Designing a nanobody against limonene-1,2-epoxide hydrolase

The site on this bacterial enzyme poses a problem of mixed chemistry: aromatic and aliphatic side chains lie among amides and charges. A binder has to cover the greasy surface while leaving buried polar groups with partners, whether from side chains or backbone. Every structure and every effect on binding here is computed, not measured.

Target sequence: MTRPVDPDQIVRDFSAAWGRADLDYIMDAFAEDAVYHNMPMQPLEGKVAIRAGIEAFLKQSPGGIDFEIVNQVSAGSLVMNERVDTFENEGSKTAAAVAGFFEIDAEGKIKIWRDYFDMGAFQAS

Starting nanobody: QVQLQESGGGLVQPGGSLRLSCAASGSISIFLANGWYRQPPGKQREWVATISSRGKINYADSVKGRFAISRDNAKNTVYLQMNDLKPEDTAVYYCNALFRLQLSWGQGTQVTVSS

Modelled complex:
Amino acid sequence: MTRPVDPDQIVRDFSAAWGRADLDYIMDAFAEDAVYHNMPMQPLEGKVAIRAGIEAFLKQSPGGIDFEIVNQVSAGSLVMNERVDTFENEGSKTAAAVAGFFEIDAEGKIKIWRDYFDMGAFQAS
Amino acid sequence: QVQLQESGGGLVQPGGSLRLSCAASGSISIFLANGWYRQPPGKQREWVATISSRGKINYADSVKGRFAISRDNAKNTVYLQMNDLKPEDTAVYYCNALFRLQLSWGQGTQVTVSS
């Protein structure tokens, strides 16, 4: 029996894994040809590039990211959320308002992840 | 889109010096870390140096004492000062920047150390 994919829950579980800095869970959630795109930057294409970025991030912020989902909606394979993302680097905390877009494939993997935000939210005070 | 562009490469004799620049199209204060990497002929890209947003610096053993990484936030530029250059330092040099979970790379600049 094939069970329906639940894109809303997939994104919630994925978000929680970031708070645990669970690299294996996070990487398993991506499709092989996934595209992760922080919209002011160049996209990361494929799990190799995505893993390299996450590993570099976790070296700087070993506690991961707290994704506080303020609102989330889904329609079919698409999920959009409004978040406050918080992480700590070398004793300094950053919190930023982010809007996320996700496309979940038929196997329940993240195929597309785009984050929209104001770059100024990440500047040092 | 924030882009990175290296400059300052060229041909230099052994024992010479070069200063590489990595200019960003936007503020570099948003990056958690900036780095320099190099790809020698026929070899894989290898790490050279990293500077964190708070100024913590690390170098590959092969360049310690000869290379110095720095940031100038006012100019949105990261530098690599390379001294006492050796033929083994011949490579395409790339800068990168870490923003959140994403590494961005420049196009590269050629450094050739030859007699």

Numbering is sequential along each chain, without an antibody scheme. All substitutions are in the binder, and each step is compared with the template, the best design so far.

Step 1. Should we expect p.Leu101Ile + p.Leu103Glu to leave binding intact, or change it? Result: a predicted change for the worse. In the template's CDR3, Leu101 sits among target Trp18, Tyr36, Phe57, Ile65 and Trp113, while Leu103 rests against target Ala56. The variant cannot be placed reliably. A charge beside that nonpolar surface may be costly, but neither substitution is tested alone.

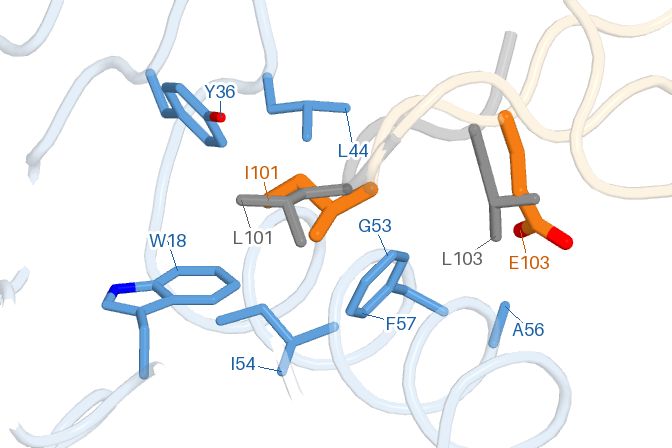
p.Leu101Ile + p.Leu103Glu near target Trp18, Tyr36, Ala56 and Phe57, with old side chains gray, new ones orange and target residues blue. In every panel, a dashed line is a polar contact in that particular model; a bond that most other predictions lack is treated as absent in the text.

Step 2. Before p.Ser104Leu goes on the order sheet, does it hurt binding? Result: no, it is predicted to help, and it enters the template. Both serine and leucine at this CDR3 position only graze target Met41, so the contacts do not explain the gain.

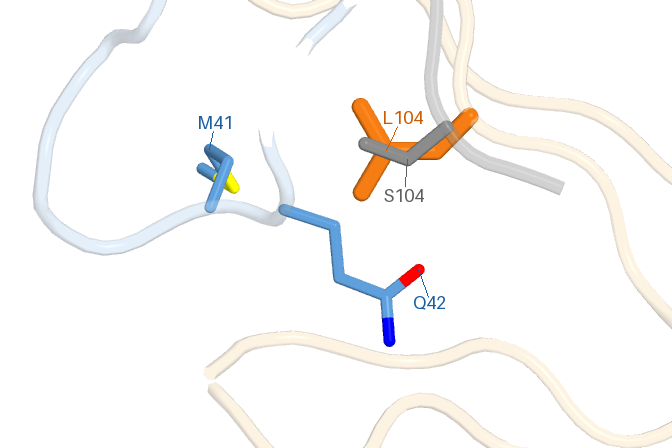
p.Ser104Leu beside target Met41 and Gln42.

Step 3. What would you expect from p.Leu103Ile? Result: likely weaker binding, by prediction. Leucine covers Ala52, Gly53 and Ala56 on a target helix, whereas isoleucine misses Ala52. Binder Leu98, Phe99 and Leu101 also lose target Phe57, Asn38 and Ile65, respectively. In this template, branching nearer the backbone may shift the loop.

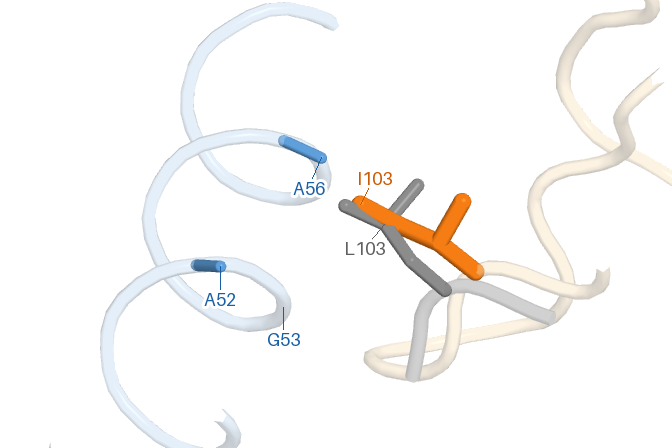
p.Leu103Ile beside target Ala52, Gly53 and Ala56.

Step 4. Say we engineer in p.Leu32His + p.Arg54Asn: gain, loss or no real change? Result: a large predicted loss. Leu32 in CDR1 lies against target Phe57, Phe87 and Asn89, and Arg54 in CDR2 hydrogen-bonds to target Ser92 and the Glu90 backbone. The variant's placement is uncertain. Polar histidine may suit the aromatic patch poorly, though either substitution could be responsible.

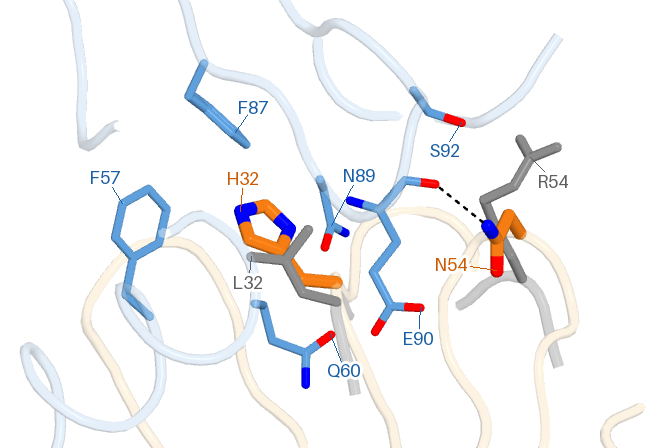
p.Leu32His + p.Arg54Asn near target Phe57, Phe87, Asn89, Glu90 and Ser92.

Step 5. Which word fits the binding of p.Leu98Tyr, stronger or weaker? Result: much weaker, as modelled. Leu98 in CDR3 nestles against target Ala56, Phe57 and Gln60, and no dependable binding arrangement emerges with tyrosine. Its long, rigid ring is probably too bulky against this helix.

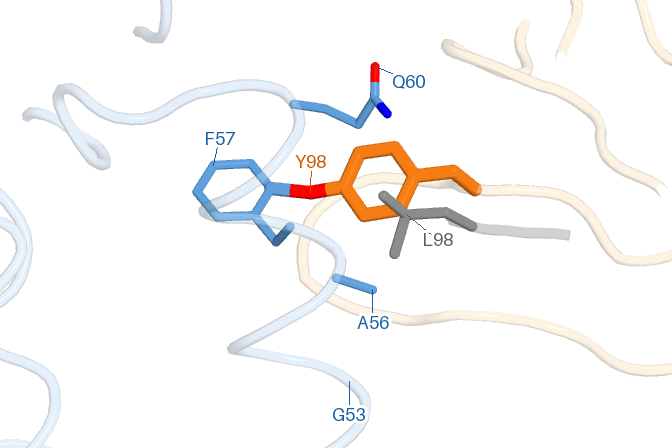
p.Leu98Tyr near target Ala56, Phe57 and Gln60.

Step 6. Does p.Ile30Val leave binding intact, or change it? Result: predicted binding stays about the same, and the template keeps isoleucine. Both CDR1 side chains touch target Met119, Phe122 and Gln123, so the extra carbon seems dispensable.

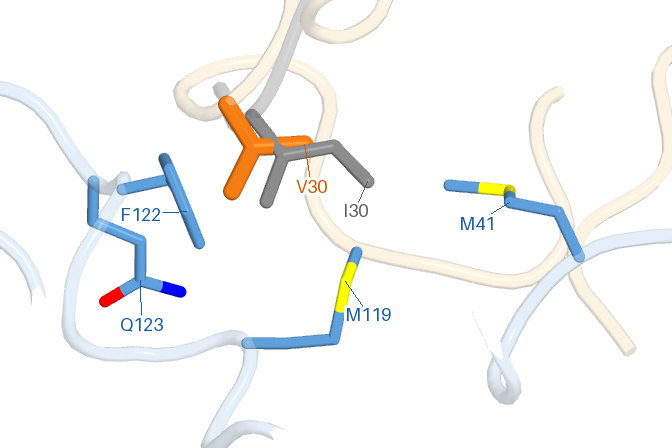
p.Ile30Val beside target Met119, Phe122 and Gln123.

Step 7. Before we order p.Leu101Tyr, does it hurt binding? Result: yes, predicted binding suffers badly. Leucine occupies the pocket formed by target Trp18, Tyr36, Phe57, Ile65 and Trp113, while the tyrosine variant finds no reliable fit. The pocket probably lacks room for a ring and its hydroxyl.

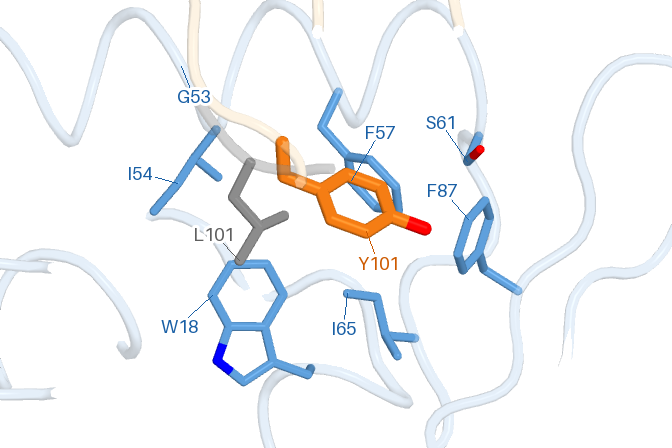
p.Leu101Tyr, laid onto the earlier design's pose, among target Trp18, Ile54, Phe57 and Ile65.

Step 8. What would you expect if p.Ser52Gly + p.Arg54His were applied? Result: probably stronger binding, by prediction, and both join the template. Glycine gives up serine's hydrogen bond to target Glu90. Histidine keeps a hydrogen bond to target Ser92, lies against it, and bonds to Glu90 through its own backbone. Binder Leu32 gains a backbone hydrogen bond to target Asn89, and Leu101 reaches target Gly53 and Ile54, although some contacts elsewhere lapse. The binder may be settling into a better fit, but the credit cannot be divided.

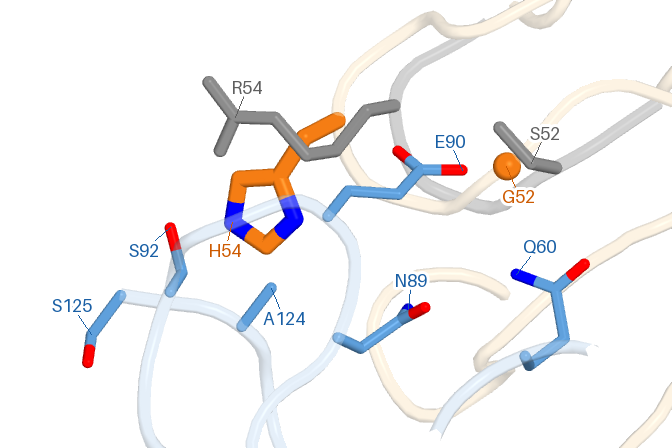
p.Ser52Gly + p.Arg54His near target Gln60, Asn89, Glu90 and Ser92.

Step 9. Say we introduce p.Gly52Arg: gain, loss or no real change? Result: a predicted loss. Where glycine hardly meets the target, arginine forms a salt bridge with target Glu90 and a hydrogen bond to Gln60. However, binder His54 loses its hydrogen bonds to target Glu90 and Ser92, and Leu32 loses its bond to target Asn89. The long side chain appears to disrupt more than it adds.

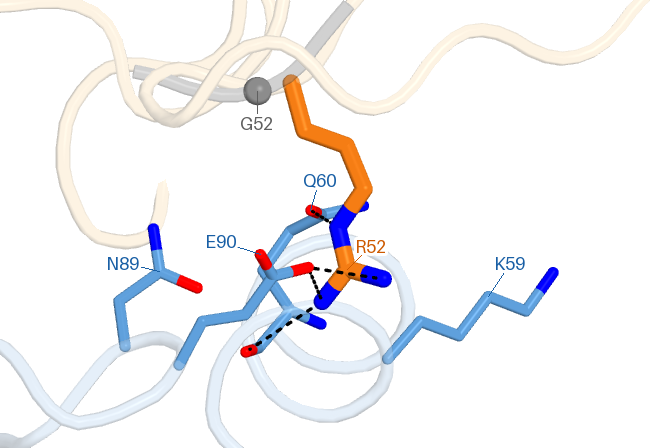
p.Gly52Arg near target Gln60, Asn89 and Glu90.

Step 10. Is binding stronger or weaker with p.Leu101Val? Result: stronger, as modelled, and valine is carried forward. It touches the same target residues as leucine now does: Trp18, Tyr36, Gly53, Ile54 and Phe57. Binder Ser29 gains contact with target Gln123, while Gln102 loses its hydrogen bond to target Asn38. Together with the tyrosine result, this suggests a tight pocket that takes a compact side chain more easily.

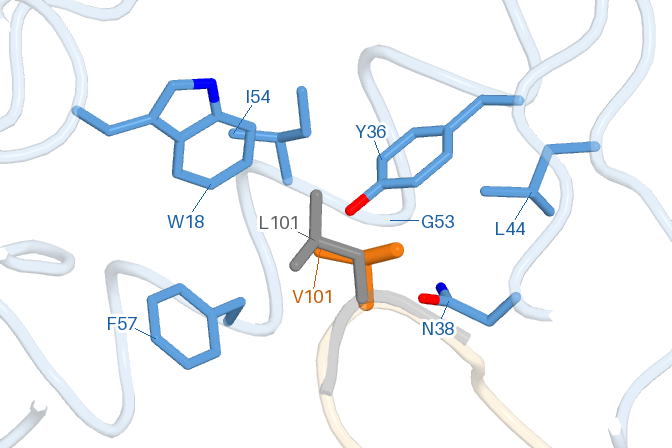
p.Leu101Val among target Trp18, Tyr36, Gly53, Ile54 and Phe57.

Step 11. Should we expect p.Phe99Met to preserve binding, or change it? Result: a predicted change for the worse. This CDR3 phenylalanine touches target Met41, Phe117, Met119 and Phe122. Methionine keeps the methionine contacts but loses both rings, so the broad aromatic face seems to matter.

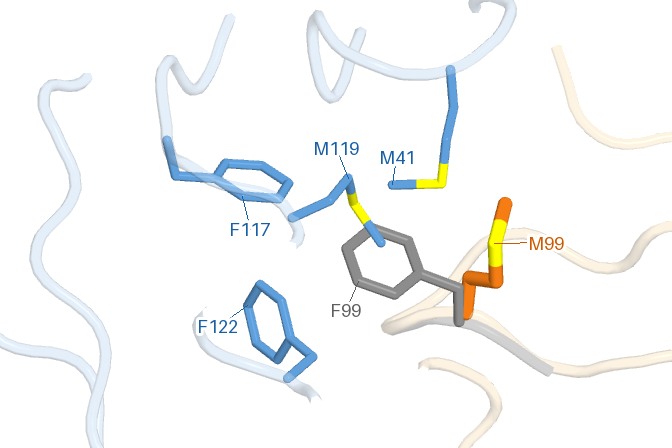
p.Phe99Met among target Met41, Phe117, Met119 and Phe122.

Step 12. Before p.Arg100Leu is ordered, does it hurt binding? Result: no, it is predicted to be essentially neutral, and the template keeps arginine. Arg100 in CDR3 forms salt bridges with target Asp85 and Asp115 and a hydrogen bond to Asn38, but also sits near the like charge of target Arg83. Leucine trades these for nonpolar contact with target Phe87, keeping Phe122 and losing Phe117. Repulsion and the cost of burying a charge may offset the salt bridges.

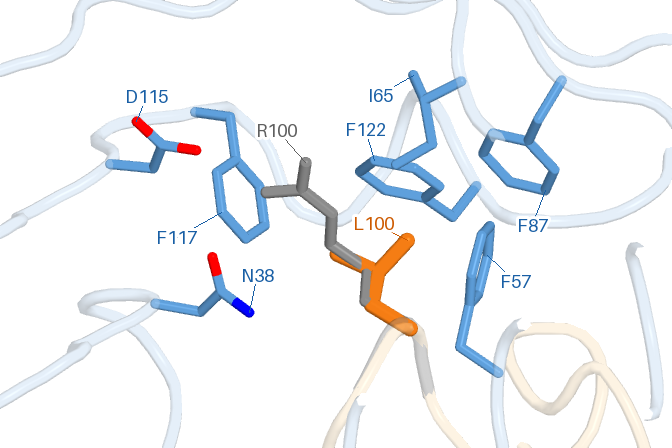
p.Arg100Leu near target Asn38, Phe87, Asp115, Phe117 and Phe122.

Step 13. What would you expect from p.Gln102Trp + p.Leu103Asn? Result: likely weaker binding, by prediction. In CDR3, tryptophan keeps glutamine's contacts with target Met41 and Leu44 and its hydrogen bond to the Gln42 backbone, and adds target Tyr36, His37 and Asn38. Asparagine all but loses leucine's contact with target Ala56. Crowding at 102 or lost nonpolar cover at 103 could be the cause.

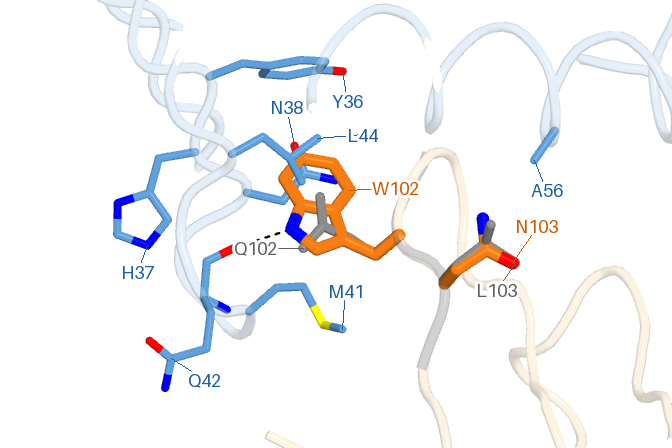
p.Gln102Trp + p.Leu103Asn near target Tyr36, Asn38, Met41, Leu44 and Ala56.

Step 14. Say we make p.Gln102Asn + p.Leu103Ile: gain, loss or no real change? Result: a predicted gain, and both enter the template. The shorter amide hydrogen-bonds to target Asn38 while keeping the bond to the Gln42 backbone. It releases target Leu44, which binder Val101 now touches. Isoleucine, like leucine, rests on target Ala56. Since isoleucine alone did worse in step 3, asparagine is a tempting explanation, but the template has changed since then.

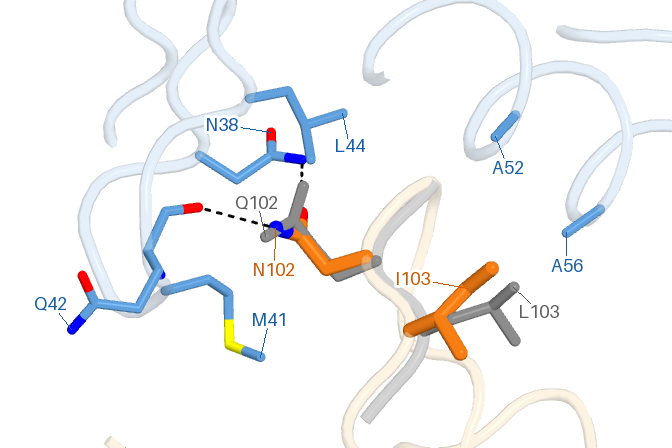
p.Gln102Asn + p.Leu103Ile near target Asn38, Gln42, Leu44 and Ala56.

Step 15. Stronger or weaker: which describes p.Gly55Phe? Result: neither, as modelled binding is about equal, and glycine stays. This CDR2 position hydrogen-bonds to target Glu90 through its backbone in both versions, and the ring adds no contact.

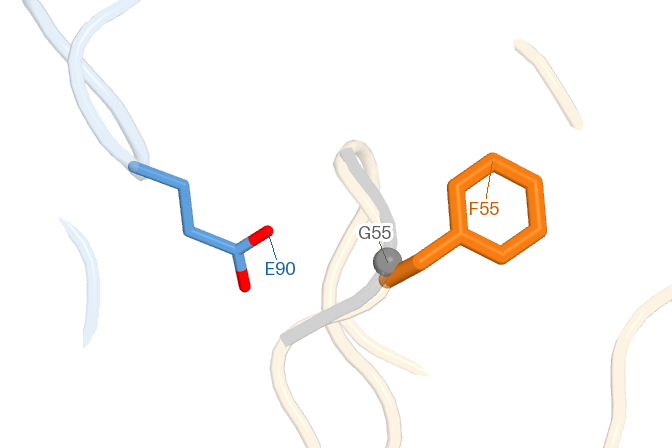
p.Gly55Phe beside target Glu90.

Step 16. Does p.Ser29Arg leave binding intact, or change it? Result: a large predicted change for the worse. Arginine in CDR1 still touches target Gln123 but loses serine's backbone-to-backbone hydrogen bond with target Ala124. Binder Ile30 leaves target Met119, and the backbone bonds from Leu32 to target Asn89 and Lys56 to target Glu90 disappear. Despite some new contacts, the bulk seems to unseat both CDR1 and CDR2.

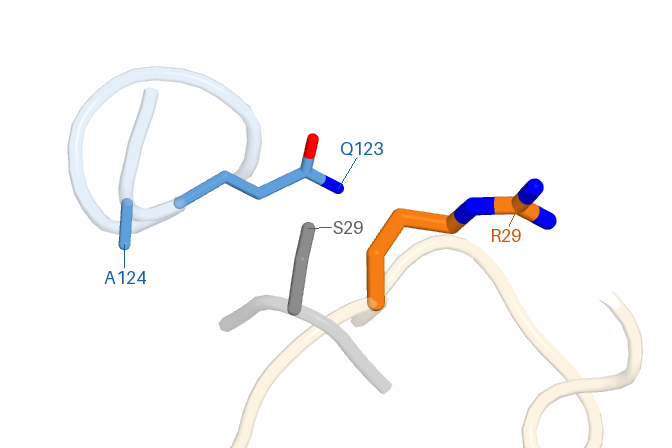
p.Ser29Arg beside target Gln123 and Ala124.

The best design overall is the template from step 14, carrying p.Ser52Gly + p.Arg54His + p.Leu101Val + p.Gln102Asn + p.Leu103Ile + p.Ser104Leu. It is predicted to bind far better than the start, with a confidently modelled interface.

Final nanobody: QVQLQESGGGLVQPGGSLRLSCAASGSISIFLANGWYRQPPGKQREWVATIGSHGKINYADSVKGRFAISRDNAKNTVYLQMNDLKPEDTAVYYCNALFRVNILWGQGTQVTVSS

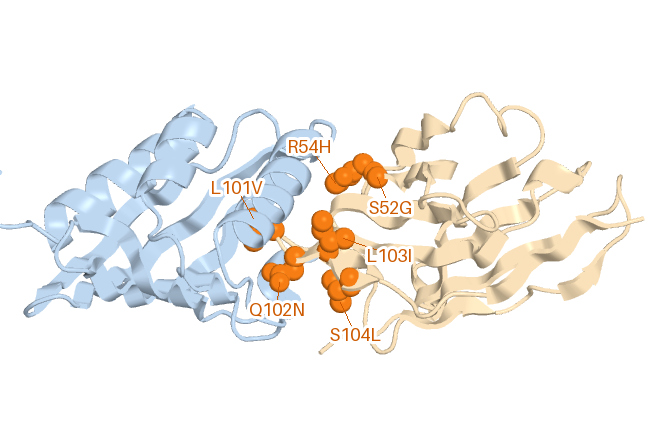
The final complex, with the target pale blue, the binder pale orange and side chains that differ from the start as orange spheres.

For this target, the predictions favor a largely nonpolar CDR3 of carefully matched size: leucine at binder position 98, an aromatic ring at 99, compact valine at 101 and leucine at 104. They also favor Asn102, bonded to target Asn38 and Gln42, paired with Ile103 against target Ala56. Position 100 accepts arginine or leucine.

In the other loops, the favored binder has a small residue at 29, isoleucine or valine at 30, Leu32 against the target's aromatic patch, and Gly52 with His54, where CDR2 hydrogen-bonds to target Glu90 and Ser92. The predictions argue against tyrosine at 98 or 101, methionine at 99 and arginine at 29 or 52. Polar residues at 32 or 103 are also suspect, though they appear only in paired substitutions.